Fitting a nanobody to a bacterial helix-turn-helix protein

An aspartate stands out on one loop of this target, a helix-turn-helix domain-containing protein from Burkholderiaceae. In the starting model, the nanobody met its negative charge with arginines and a tyrosine. Every structure and outcome described here was computed, and none was measured.

Target sequence: MTDFGKFTRNRRKTLKLTQTELARRLGVDDAYISAIERGVRTPSDVVFIEQLGRALALDATGQSELEAVAESSKRLLRLSHPLPLYKYQVIAALVRDSSLTESDMETIAKVHAAIVQIRNATAGAVGIESGETM

Starting nanobody: QVQLVESGGGVVQPGRSLRLSCAASGFTSDNYRMGWYRQAPGKQRELVASIRISDGSTNYADSVKGRFTISRDNSKNTMYLQMNSLKPEDTAVYYCAKLILGWDGNDKIYWGQGTQVTVSS

Predicted complex (target, then binder):
């Protein structure tokens, strides 16, 4: 479940609308609304998200929350070109490992941050040897 | 490049008919739905009619049921809206839309530029 799907379902239920009734307001079918609520689909179109907010009778605050959960529920990356094999293999291994915890991912993120820091220090460190604090 | 081009709008008297066309080109992905939306001045864009590409099933706004008919030419990538018994409240810019489902759940909607329909005595 995504926060977007939960928000949509909870608001729909508060309004006492069926999935079919919400779908009719939006010009989609109830299977599409079900897919949104289950987190299978997250529409990316700004106009659609605005129309969803209107169908859910949201005020300006509610619309801002909907937009925020739509953004935070995106968990897909679009690649502009194929990955090199060495990068693909690492990413695929991480994706396939269903046992990784938030703490494990924090550790991986710290390793990546350290690599970036070393790279930037090497590339930009001309004449900086005194242990200067940034 | 993907494109939706509406045509068939105009000025007509109440009780008359118009037929809108939407020609789609440049699309290579599976389609989920096409539809017509309208926006009157000062109002929000609203659904008028939609059609599922896979089986042709239709959905209509209550305000147009029995008067408007959405259809699609199976041999062409063209959608139509037959608008009968037009009323002044049907006055709006009518937009063609196409909803395409992404394999990754990243769905997209594409819009035409719109065609004006004016119903006035």
């Amino acid at each position: 479940m995504t926060d977007f799907g939960k928000f949509t379902r909870n608001r729909r239920k508060t309004l006492k609308l069926t999935q079919t009734e919400l779908a009719r307001r939006l010009g989609v079918d109830d299977a599409y609304i079900s897919a949104i609520e289950r987190g299978v689909r997250t529409p990316s179109d700004v106009v659609f998200i605005e129309q969803l907010g209107r169908a859910l009778a949201l005020d300006a605050t509610g619309q801002s929350e909907l937009e925020a959960v739509a953004e935070s529920s995106k968990r897909l990356l679009r690649l502009s070109h194929p990955l090199p094999l060495y990068k693909y293999q690492v990413i695929a291994a991480l994706v396939r490992d269903s046992s990784l915890t938030e703490s494990d991912m924090e550790t991986i993120a710290k390793v990546h941050a350290a690599i970036v820091q070393i790279r930037n220090a090497t590339a930009g460190a001309v004449g900086i040897e005194s242990g200067e604090t940034m | 490049q993907v494109q939706l081009v509406e045509s068939g709008g105009g000025v007509v008297q109440p009780g008359r008919s118009l037929r809108l066309s939407c020609a789609a080109s440049g699309f290579t992905s599976d389609n989920y739905r096409m539809g017509w939306y309208r926006q009157a001045p000062g109002k929000q864009r609203e659904l008028v009619a939609s059609i599922r590409i896979s089986d042709g099933s239709t959905n209509y706004a209550d305000s147009v049921k029995g008067r408007f008919t959405i259809s699609r030419d199976n041999s062409k990538n063209t959608m139509y809206l037959q608008m009968n018994s037009l009323k002044p409240e049907d006055t709006a810019v009518y937009y063609c839309a196409k909803l395409i489902l992404g394999w990754d759940g990243n769905d997209k909607i594409y819009w035409g530029q719109g065609t004006q329909v004016t119903v006035s005595s």

Residues are numbered sequentially along each chain, without an antibody scheme. The aspartate, target D29, faced the binder's CDR1 and CDR2 loops. CDR3 lay across target Y32, R41, T42 and D45, while the framework reached target V47 and R54.

Round 1 tried N106R in CDR3, where the asparagine only grazed target T42 and S44. The variant ranked far worse than the start and was dropped. It could not be placed reliably on the target, and the faint original contacts do not explain why.

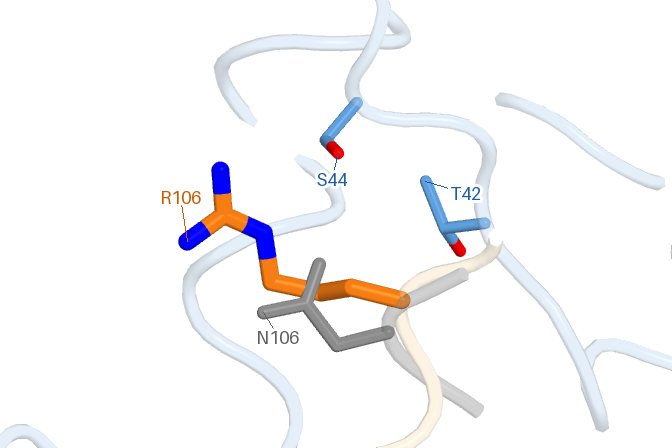
N106R beside target T42 and S44, with the old side chain gray, the new one orange and target residues blue. These views use one predicted model apiece and draw its polar contacts as dashes; only those that persist from model to model count as bonds in the text.

Round 2 made N59Q+I109N. Binder N59, in CDR2, brushed target A23, R24, G27 and V28, and I109, in CDR3, rested against target D45. The pair scored far below the start, with no dependable binding arrangement. Losing a hydrophobic side chain at 109 may have mattered, but either substitution could have been responsible.

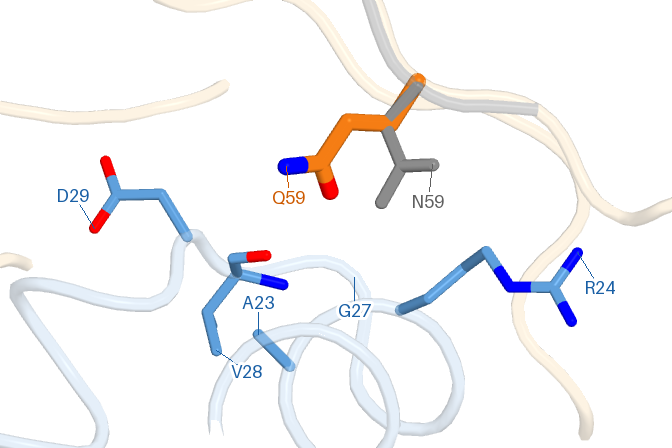
N59Q, overlaid on the earlier pose, near target A23, R24, G27, V28 and D29.

In round 3 came R33T+G105D. Binder R33, in CDR1, formed a salt bridge with target D29, hydrogen-bonded to the G27 backbone and touched V28. In CDR3, G105 shared a backbone-to-backbone hydrogen bond with target T42. The combination was predicted to be very harmful, so the starting design stayed. No convincing pose emerged. Threonine lacks arginine's reach and charge, and aspartate lacks glycine's flexibility, so both were plausible culprits.

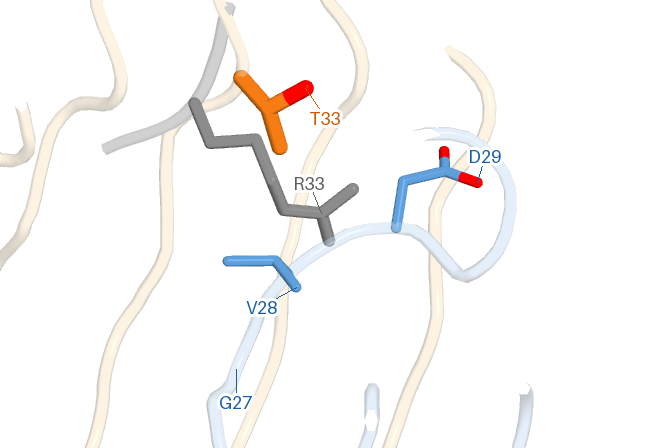
R33T beside target G27, V28 and D29.

Round 4 tested I109M, replacing the isoleucine that leaned on target D45. It ranked better and became the best design so far. The methionine lay against target F48, probably because its longer, flexible chain could reach the aromatic ring, a good partner for sulfur.

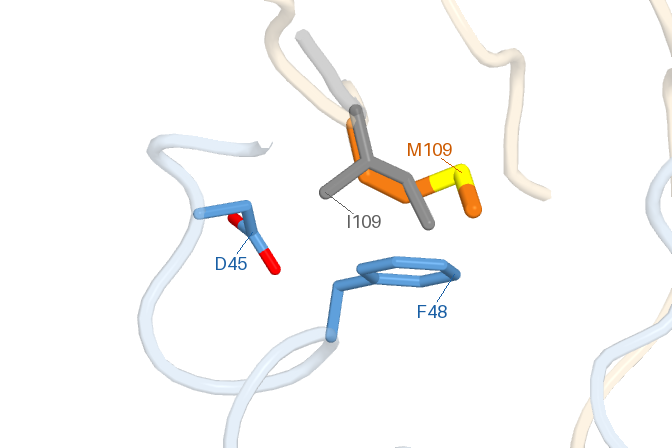
I109M with target D45 and F48, the old binder overlaid on the new pose.

Round 5 added N59W at an asparagine that now rested on target R24. This was computed to be favorable and was carried forward. The tryptophan hydrogen-bonded to the backbone of target R24 and covered G27, where the absence of a side chain may leave room for a broad ring. The framework adjusted too. Binder Y37 traded its bond to the target L26 backbone for contact with V47 and a bond to Q51. The backbone of binder R45 bonded to target R54, and binder L47 left target G27.

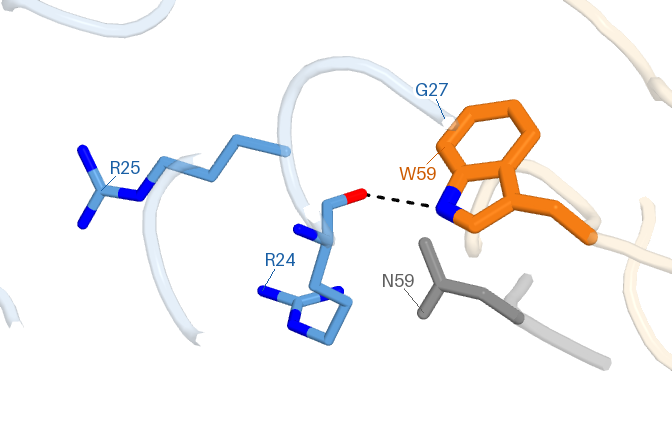
N59W beside target R24, R25 and G27.

Round 6 combined R33Y+W59N. Binder R33 had been bonded to the target G27 backbone and touching V28, while W59 held target R24 and G27. The ranking was essentially unchanged, and the variant was not adopted. In a shifted pose, Y33 lay against target V28, D29 and Y32 and hydrogen-bonded to D29, while N59 touched target R24 and bonded to the V28 backbone. The binder's own Y32 lost its hold on D29, so gains and losses may have canceled.

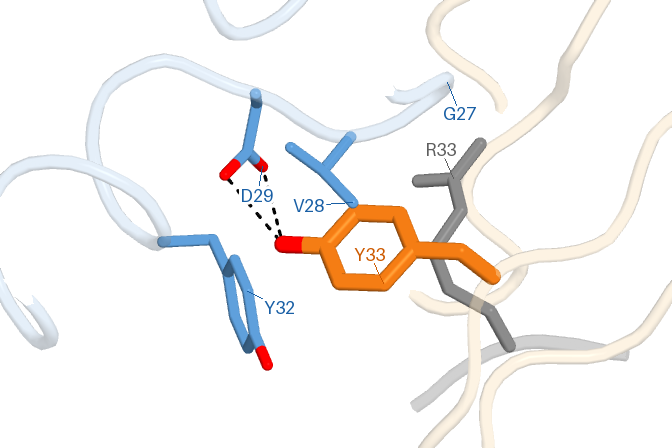
R33Y among target G27, V28, D29 and Y32.

Round 7 tried M109H, where the methionine sat against target D45 and F48. It scored far below the best design so far, and no reliable pose was found. A rigid, more polar ring probably could not stand in for a pliable hydrophobic chain.

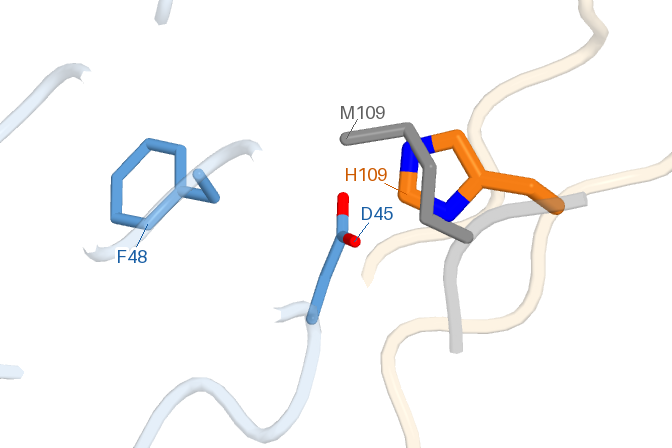
M109H beside target D45 and F48.

Round 8 made G105E at the glycine whose backbone paired with target T42. The substitution was computed to be strongly unfavorable and left the binder without a credible placement. Together with round 3, this suggests that the close backbone approach tolerates an acidic side chain poorly, whether because of bulk, charge or lost flexibility.

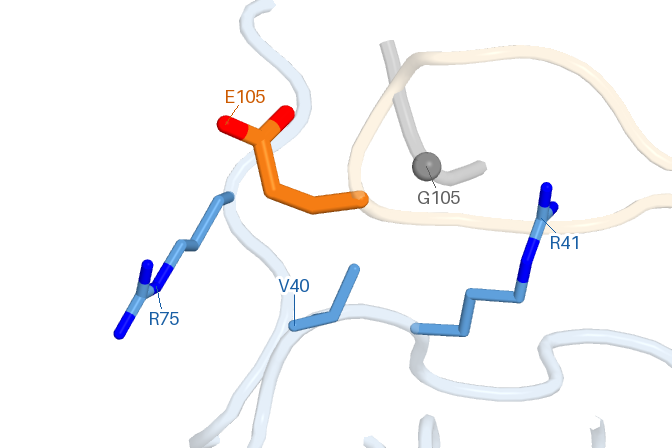
G105E with target V40, R41 and R75.

Round 9 introduced L99M+G102A in CDR3. Binder L99 touched target Y32, and the G102 backbone hydrogen-bonded to target R41. The pair was predicted to be helpful, and both were kept. A102 preserved the backbone bond, while M99 contacted both target Y32 and F48, taking over the latter from binder M109. Methionine may have filled the space by the rings better, and alanine may have steadied the loop, but neither was tested alone.

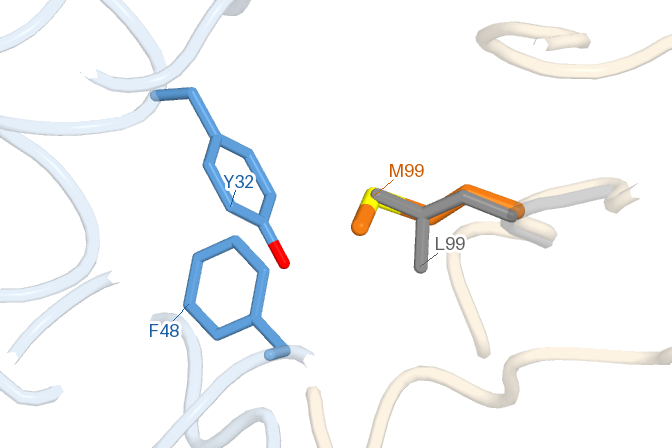
L99M beside target Y32 and F48.

Round 10 tested W59N by itself, removing the tryptophan that bonded to the target R24 backbone and covered G27. The reversal ranked worse, so tryptophan stayed. Asparagine made much the same contacts, which leaves the difference only partly explained. Binder Y37 did lose target V47, hinting that the large ring helped seat the framework.

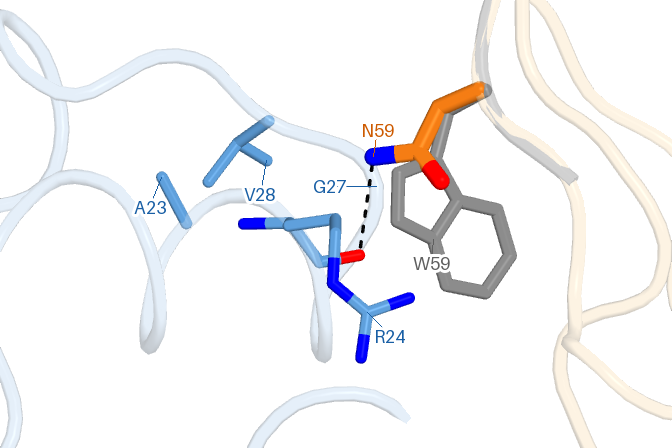
W59N near target A23, R24, G27 and V28, the old binder overlaid on the new pose.

Round 11 paired R33Y+M99L. Binder R33 was bonded to the target G27 backbone, and M99 touched target Y32 and F48. This variant scored below the best design so far and was set aside. Y33 touched target V28 and bonded to the side chain and backbone of D29, but binder Y32 lost its D29 side-chain bond and its contact with target Y32. L99 fell short of target F48. Either loss could have outweighed the new bonds.

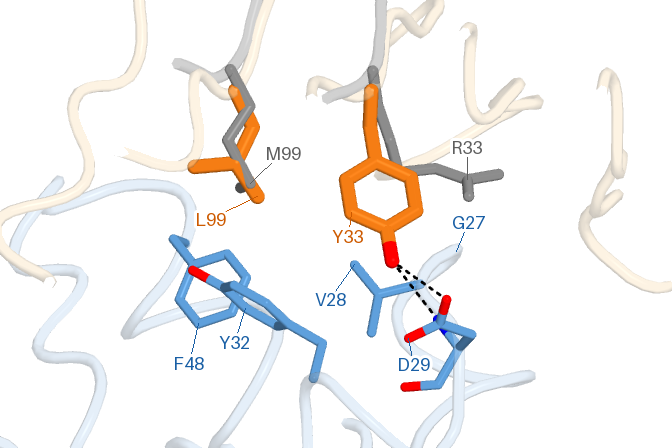
R33Y+M99L with target G27, V28, D29, Y32 and F48.

Round 12 made R52Y at the CDR2 arginine that formed a salt bridge with target D29. It was predicted to be very harmful. The tyrosine nestled against target V28 and D29 and hydrogen-bonded to the aspartate's side chain and backbone. These neutral contacts apparently could not replace a positive charge next to the carboxylate.

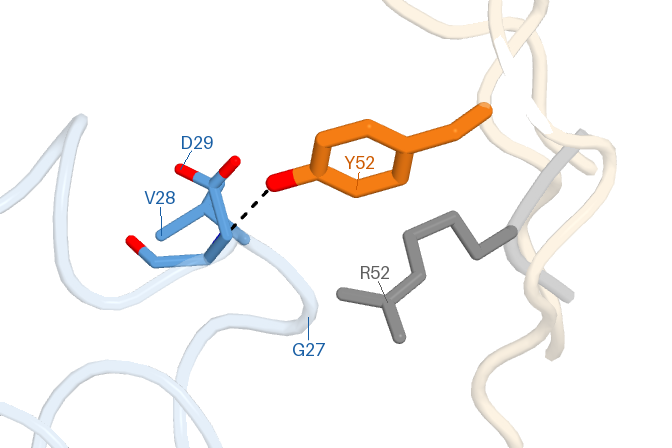
R52Y beside target G27, V28 and D29.

Round 13 revisited N106R on the best design so far, where the asparagine just skimmed target T42. The result ranked far worse. The arginine made only glancing contact with target T42 and R75, and the backbone of binder D107 gained a bond to target S44. Repulsion from R75 is conceivable, but the contacts offer no clear explanation.

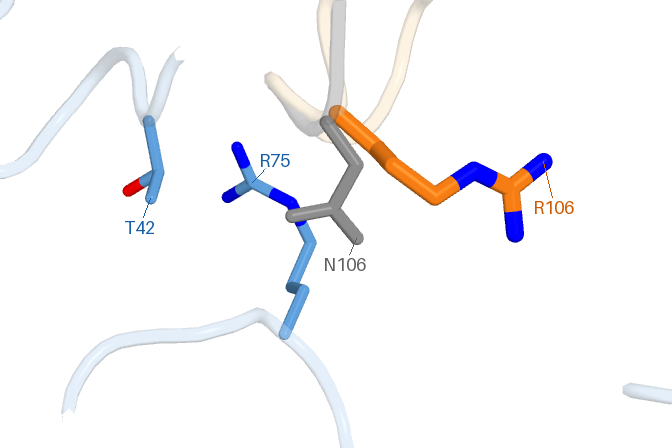
N106R near target T42 and R75, the old binder overlaid on the new pose.

Round 14 tried A102Y+D107I. The backbone of binder A102 bonded to target R41, while D107 formed a salt bridge with that arginine and both touched and hydrogen-bonded to target Y32. The pair was computed to be highly unfavorable. The binder took a different pose, with I107 against target Y32 and F48 and Y102 making no consistent contact. Lost charge pairing, added bulk or both may have dislodged CDR3.

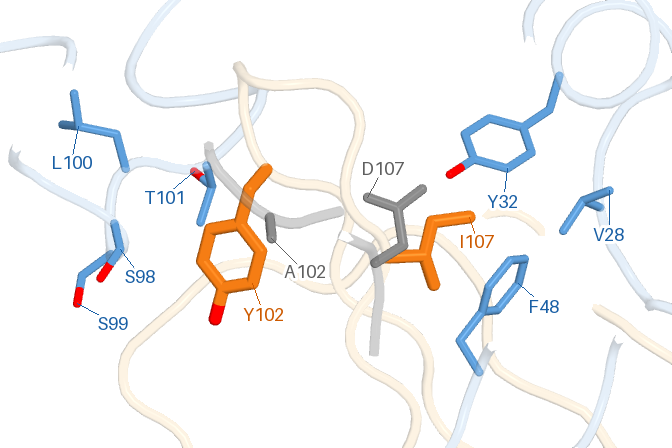
A102Y+D107I with target V28, Y32, F48 and S98 through T101, the old binder overlaid on the new pose.

Round 15 tested A102V alone, again at the alanine bonded through its backbone to target R41. It scored far below the best design so far. The pose shifted, leaving valine scarcely in reach of R41. Binder L101 lost target Y32, and binder Y32 lost a bond to target D29. Since glycine and alanine both fitted, this turn probably has room only for a small residue.

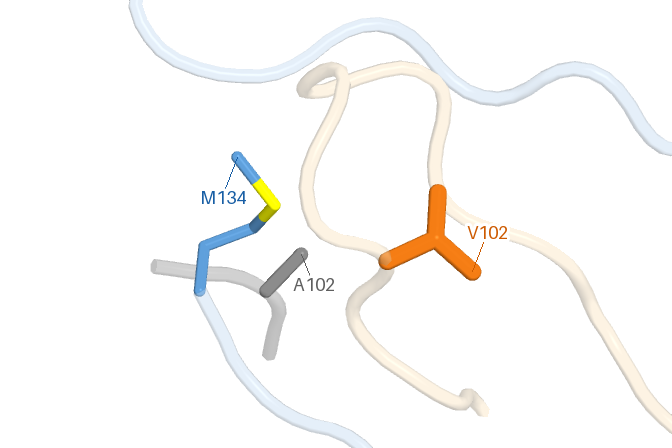
A102V with target M134, the old binder overlaid on the new pose.

The overall best was the round 9 design, carrying N59W+L99M+G102A+I109M. It ranked far better than the start, and its interface was predicted with moderate confidence.

Final nanobody: QVQLVESGGGVVQPGRSLRLSCAASGFTSDNYRMGWYRQAPGKQRELVASIRISDGSTWYADSVKGRFTISRDNSKNTMYLQMNSLKPEDTAVYYCAKMILAWDGNDKMYWGQGTQVTVSS

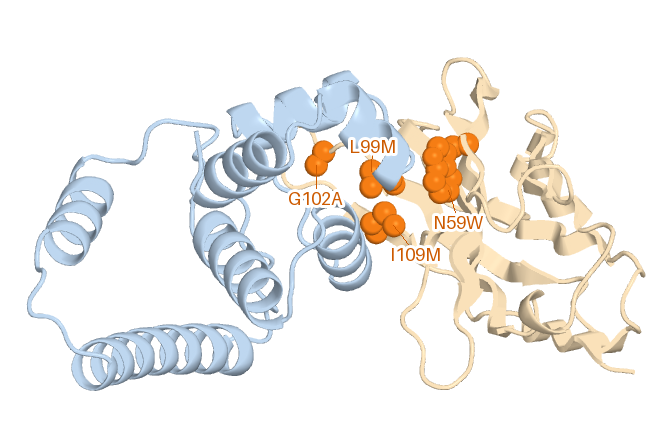
The final complex, with the target pale blue, the binder pale orange and the side chains of N59W+L99M+G102A+I109M as orange spheres.

The predictions favor a binder that pairs charges with this target's loops: arginine at 52 against target D29, supported by binder Y32, and probably aspartate at 107 against target R41 and Y32. They favor flexible hydrophobic side chains at 99 and 109, with methionines spanning target Y32, F48 and D45, and tryptophan at 59 over the backbone of target R24 and G27. In the best model, binder R33 and S50 also bonded to the G27 backbone, while framework Y37, Q44, R45 and W111 lined the target helix bearing V47, Q51 and R54.

Where CDR3 bonds through its backbone to target R41 and T42, the predictions favor small residues, alanine or glycine at 102 and glycine at 105. They argue against bulk at 102, acids at 105, arginine at 106 and polar side chains at 109. They show no advantage for the designs with tyrosine at 33, and a large cost for trading the salt bridge at 52 for tyrosine's hydrogen bonds.